# Tuning a nanobody against a lipocalin-like protein

The target is a lipocalin-like domain-containing protein from Flavobacteriaceae. Its binding site lies mostly on β-strands, with a few loops, and mixes aromatic, aliphatic and polar side chains. The binder is a 121-residue nanobody, numbered sequentially along its chain rather than by an antibody scheme.

Target sequence: MKTKTLFFITLFGILFASCESELSTKDFMVDSWQTTYLKIEMVTVNKTDSLQVYEDKFENNPTLVAQSKYNKDGTFSAWFKNKKGEQVSKSTGKWNVVKDSLTVEFNYGGRDMKVSYFITKTDEGFIGKSTYDWDEDGDFDDLLTMETKRIKTD

Starting nanobody: QVQLQESGGGLVQAGGSLRLSCTYSGQIFSILALGWFRQAPGKERETVATIIVNSGSTQYADAVKGRFTISRDNAKDTVYLEMNSLKPEDTAVYYCASLRYLVTFPAEYNWGQGTQVTVSS

This is the structural model for those sequences.
Amino acid sequence: MKTKTLFFITLFGILFASCESELSTKDFMVDSWQTTYLKIEMVTVNKTDSLQVYEDKFENNPTLVAQSKYNKDGTFSAWFKNKKGEQVSKSTGKWNVVKDSLTVEFNYGGRDMKVSYFITKTDEGFIGKSTYDWDEDGDFDDLLTMETKRIKTD
Amino acid sequence: QVQLQESGGGLVQAGGSLRLSCTYSGQIFSILALGWFRQAPGKERETVATIIVNSGSTQYADAVKGRFTISRDNAKDTVYLEMNSLKPEDTAVYYCASLRYLVTFPAEYNWGQGTQVTVSS
């Protein structure tokens, strides 16, 4: 009697482990986020020879708080916060996800801009990776890595 | 927005020196890097020197290494290009630029108006 009961519990546990539910990356992105890590690897000086790196772990500069919100209707917003907690420099645009590729479109300074990130989910947020051309030389060899955490209310 | 204003250009003889200045203002808290770029007539714009704001790390084009120095004065919100041992091939319009983080989007350049440097032989 005890052996059959133990066997039944074990079988039930295996079934639950096999039936995991996973949010699509699109559904996962519908939230508010804070940037916790930024690295930019720039191949812009001498085009062939040197890699210059910007890196910020947001541990020692609490005055730079960068946040974003992705809405179910395909709109997004992003902003900085000052030391008083006030939003500054708000930007708005559109977003979409296909598989794990996030695309963001926005207007900045009268120009329409479009950028794509490869998204990896993490326990606290996500990692976004993108390539871009910051010196506008046509080589998309500059690499951005962004890590985020979900903003918790209360 | 970030605004950039260059100054310090002019006419100088080969072997001479100049210091360029660039004052930046506006939403400067979003600046990740600053740089000097140059464009000679009939040529593409090229990187001269860059500086990373938080680390102070610098990089230089091969053509200017050992002759040019980029530096930053945080108290004055100013980046400098000290140019020594100038050559006629350094003749160009020099531009200051800032690389910014726009939160969910990578860098955006903001450019100054440029300052002419002319090196006579």

None of these binders has been made or tested, and all structures and binding effects are computed. Each variant adds substitutions to the reference, the best design so far, and is compared with it. Substitutions are always in the binder.

## 1. F29→S and S57→M

Introduce F29→S and S57→M and what you get is a predicted decline in binding. In CDR1, F29 rests against the target's L64, F80 and V88, and serine trades that hydrophobic contact for a hydrogen bond to the target's S89. In CDR2, position 57 loses its backbone hydrogen bond to the target's Q52, and the pose moves. The starting design remains the reference.

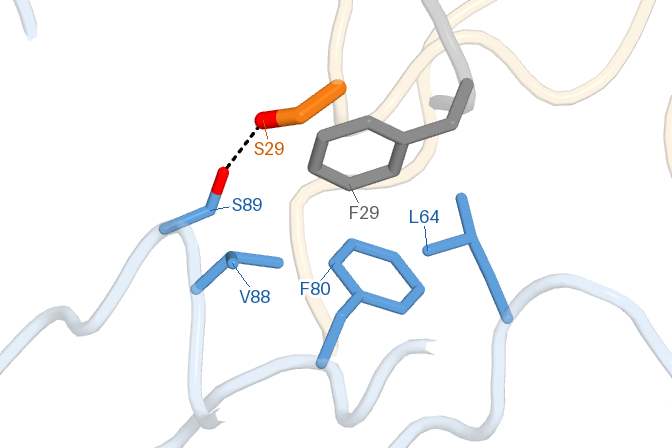
F29→S beside the target's L64, F80, V88 and S89, with the old side chain gray, the new one orange and target residues blue. Throughout, dashed lines are the polar contacts of just the one model drawn; the text follows the consensus of the predictions, so the two can differ.

## 2. S57→P and L99→I

For S57→P with L99→I, the predicted call is worse. Proline, which has no backbone NH, makes no lasting contact with the target. In CDR3, residue 99 leaves the target's M42 and W134 for V53. The binder again shifts, loosening CDR2's hold on the target's Q52 and Y54. Neither substitution is kept.

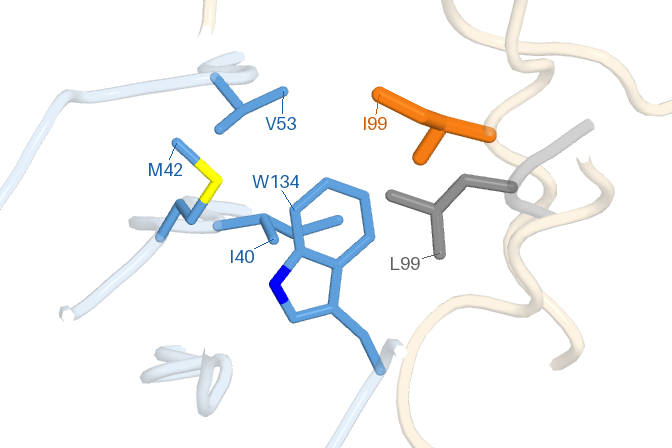
L99→I with the target's I40, M42, V53 and W134.

## 3. V103→P and A107→L

Together, V103→P and A107→L are predicted to enhance affinity. P103 stays against the target's A78 and F80, exchanging A66 for W79. Where A107 only grazed the target's Y132, leucine reaches its I40, W134 and D142. Filling this largely hydrophobic space plausibly helps, though proline may contribute by stiffening CDR3. This becomes the reference.

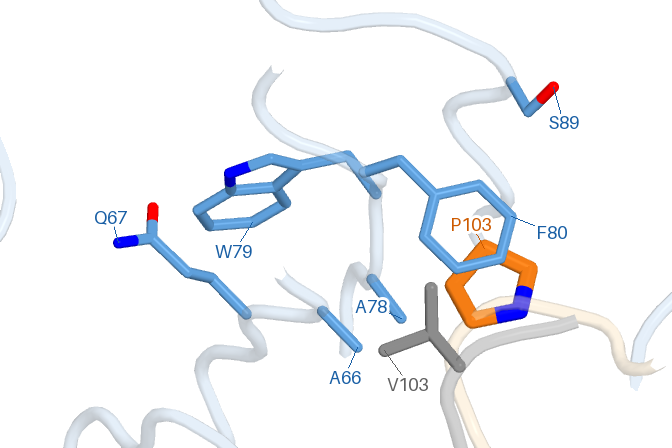
V103→P with the target's A66, A78, W79 and F80.

## 4. F29→L and P106→R

With F29→L and P106→R, the modelled interaction is strengthened. L29 keeps the contact with the target's L64 but gives up F80. Proline at 106 touches the target's F106 and V115, whereas the longer arginine lies along F106, M113 and Y132 and forms a salt bridge with E136. A long chain with a charged tip may suit this mixed surface. Both substitutions carry forward.

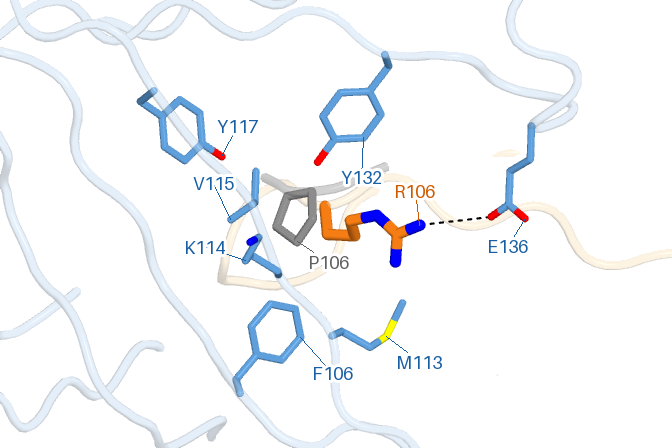
P106→R with the target's F106, M113, Y132 and E136.

## 5. L32→W and T58→A

Make L32→W and T58→A, and predicted binding falls sharply. L32, in CDR1, nestles against the target's I40, M42 and Y54. Tryptophan keeps only Y54 of these and hydrogen-bonds to the target's D56 as the pose shifts. T58 had little contact to lose, so a poor fit of the bulky ring is the likelier cause. The reference stands.

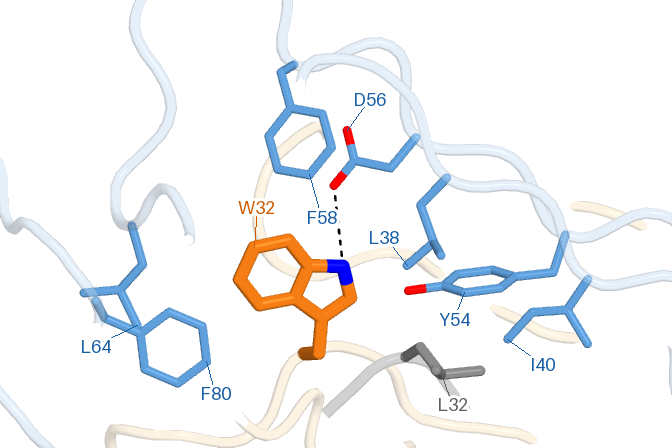
L32→W with the target's I40, Y54 and D56.

## 6. I52→N and L107→E

The predicted call on I52→N with L107→E is far worse. In CDR2, asparagine at 52 stops packing against the target's Q52, keeps Y54 and hydrogen-bonds to the backbone of E55. Residue 107 abandons the target's I40, Y132, W134 and L144 and places its negative charge near D142. Lost hydrophobic contact and charge repulsion could both contribute. The pose moves, and the pair is dropped.

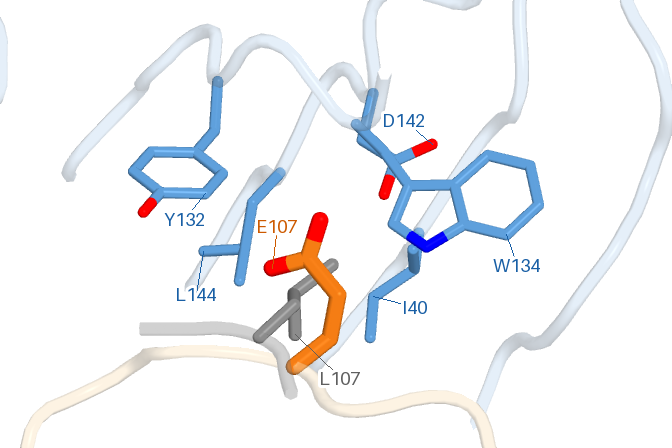
L107→E with the target's I40, Y132, W134, D142 and L144.

## 7. L32→M and L102→R

L32→M with L102→R is predicted to reduce affinity greatly. Methionine retains the target's I40 and Y54 but misses M42. In CDR3, arginine at 102 keeps the target's Y108 but swaps the F106 ring for a hydrogen bond to S91. The pose shifts, and either loss of packing could be responsible. Both leucines stay.

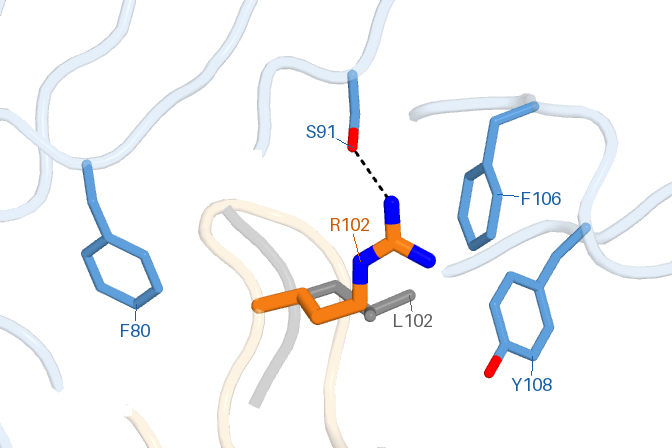
L102→R with the target's F80, S91, F106 and Y108.

## 8. L32→R and Q59→N

In the L32→R, Q59→N variant, the computed interaction is much weaker. Arginine packs against and hydrogen-bonds to the target's Y54, but loses I40 and M42, nonpolar neighbours ill suited to a charge. In CDR2, the shorter N59 still touches the target's Q52 but no longer bonds to the backbone of L51. The reference is unchanged.

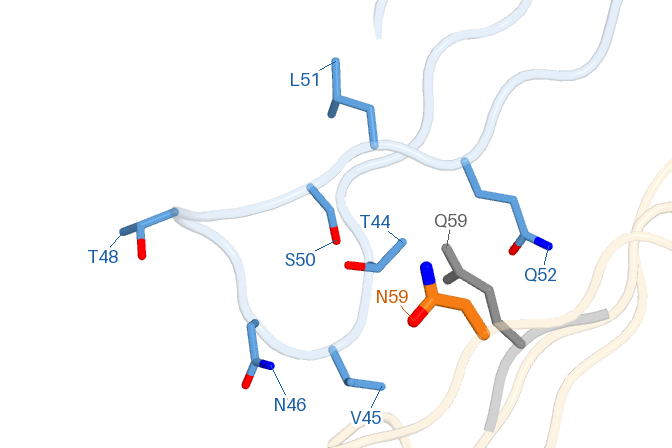
Q59→N with the target's S50, L51 and Q52.

## 9. T58→N and L99→I

Introduce T58→N and L99→I and you get essentially no shift in predicted binding. Residue 58 still only brushes the target's Q52, and isoleucine meets the target's W134 as leucine does. This hints that proline was the problem in variant 2, although the reference has since changed. Neither substitution is adopted.

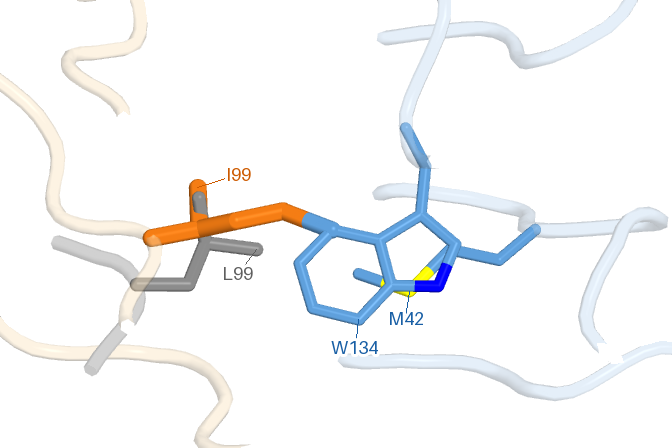
L99→I with the target's M42 and W134.

## 10. R106→K and Y109→L

For R106→K with Y109→L, the predicted call is better. Lysine stays against the target's F106 and M113, giving up Y132 and the E136 salt bridge for a hydrogen bond to the backbone of K114. That salt bridge therefore looks dispensable. At the end of CDR3, L109 keeps tyrosine's contact with the target's W134 and adds E136. The pair enters the reference, with the credit undivided.

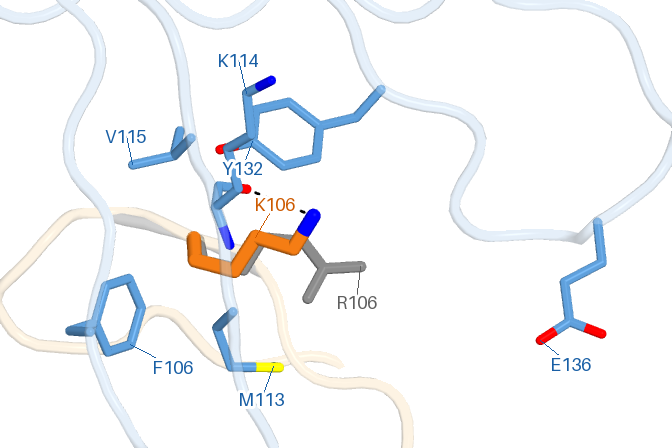
R106→K with the target's F106, M113, K114 and E136.

## 11. L107→S and E108→D

L107→S with E108→D is predicted to be strongly affinity-reducing. Small, polar serine loses leucine's packing against the target's I40, Y132 and L144. Aspartate preserves both the hydrogen bond and the packing that glutamate makes with the target's Y108, so the vacated space at 107 is the more likely explanation. The variant is set aside.

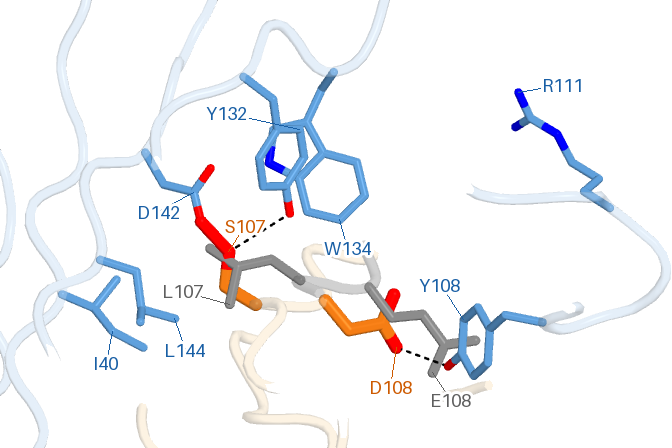
L107→S and E108→D with the target's I40, Y108, Y132 and L144.

## 12. L29→V and S57→N

With L29→V and S57→N, the modelled interaction is preserved. Valine touches the target's T63 and L64, just as leucine does. N57 loses the backbone hydrogen bond to the target's Q52, which suggests that losing this bond does not by itself explain variants 1 and 2. The reference stays as it is.

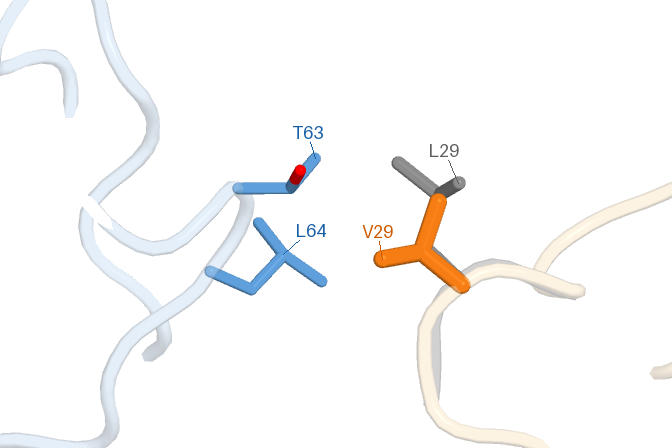
L29→V with the target's T63 and L64.

## 13. Y101→L and K106→L

Put in Y101→L and K106→L, and predicted binding declines. In CDR3, Y101 spans the target's L38, Y54 and F80, while leucine reaches only L38. L106 packs against the target's F106, M113 and Y132 but cannot replace lysine's hydrogen bond to K114. Either the missing ring or the missing charged tip could matter, and neither substitution is retained.

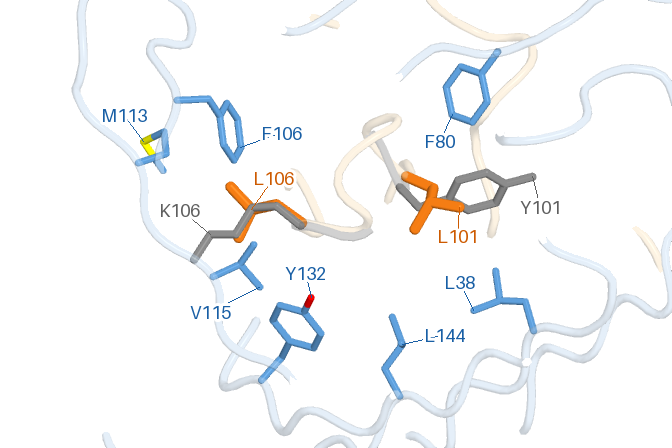
K106→L and Y101→L with the target's L38, F80, F106 and M113.

## 14. S30→T and L107→F

On S30→T with L107→F, the computed call is worse. In CDR1, threonine keeps serine's contact with the target's F80, and F107 meets the same target residues as leucine: I40, Y132 and L144. Apart from the binder's I52 losing touch with the target's V53, the contacts offer little explanation. The reference holds.

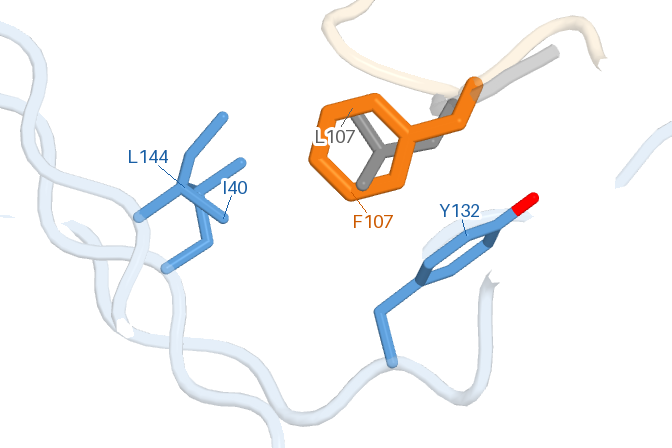
L107→F with the target's I40, Y132 and L144.

## 15. L107→A and L109→Y

L107→A and L109→Y, both returns to starting residues, are predicted to cut affinity sharply. Alanine is too short to pack against the target's I40, Y132 and L144. In the shifted pose, Y109 leaves the target's W134 and E136 for F140 and D142. Since earlier references tolerated Y109, the loss at 107 probably weighs more. Both leucines remain.

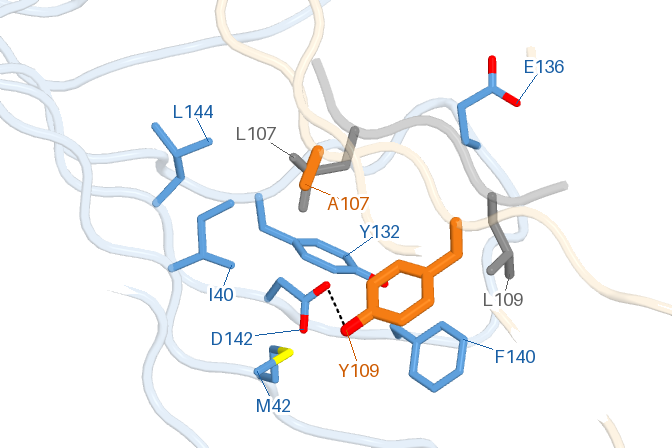
L109→Y and L107→A with the target's I40, Y132, F140 and D142.

## 16. L32→R and Q59→V

In the L32→R, Q59→V variant, the predicted interaction is greatly weakened. Arginine again holds the target's Y54 while losing I40 and M42. V59 keeps the target's Q52 and trades T44 for S50. The resemblance to variant 8 points toward R32, though both variants also replace Q59. The pair is discarded.

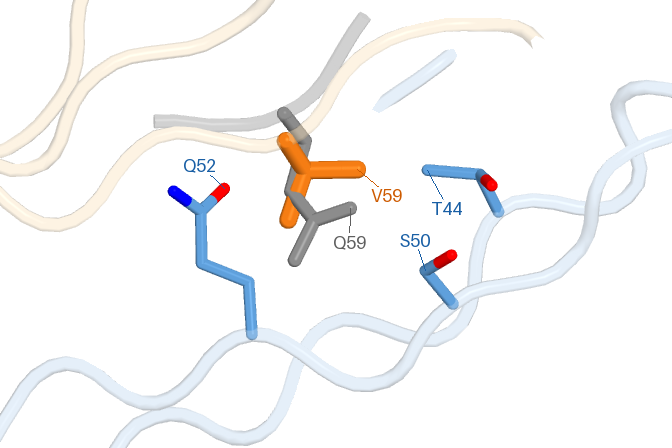
Q59→V with the target's T44, S50 and Q52.

## What the target wants

The best design is variant 10, which carries F29→L, V103→P, P106→K, A107→L and Y109→L. It has a confidently modelled interface and is predicted to bind far better than the starting nanobody.

Final nanobody: QVQLQESGGGLVQAGGSLRLSCTYSGQILSILALGWFRQAPGKERETVATIIVNSGSTQYADAVKGRFTISRDNAKDTVYLEMNSLKPEDTAVYYCASLRYLPTFKLELNWGQGTQVTVSS

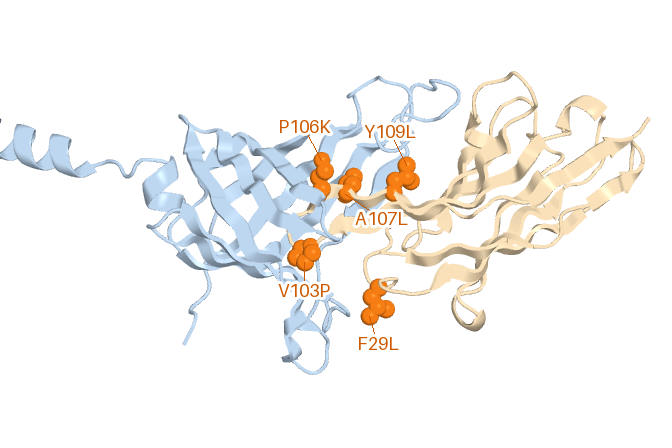
The final complex, with the target pale blue, the binder pale orange and side chains that differ from the start as orange spheres.

Since substitutions came in pairs, individual preferences are inferences. The predictions most consistently favor leucine at two binder positions: 32, against the target's I40, M42 and Y54, and 107, against its I40, Y132 and L144. Every variant that replaces either leucine fares worse, whether the newcomer is small, aromatic, charged or, at 32, methionine.

Elsewhere in the binder's CDR3, the predictions favor an aromatic Y101, hydrophobic L102, P103 and L109, and a long, positively charged residue at 106, with lysine in the best design. In CDR2, they favor keeping I52 and Q59 against the target's Q52. There is more latitude at 29 (leucine or valine), 57 (serine or asparagine), 58 (threonine or asparagine) and 99 (leucine or isoleucine).

The changes to avoid, by these predictions, are a negative charge near the target's D142, an empty space at binder position 107, and giving up hydrophobic packing at 29, 32, 52 or 102 for a new hydrogen bond.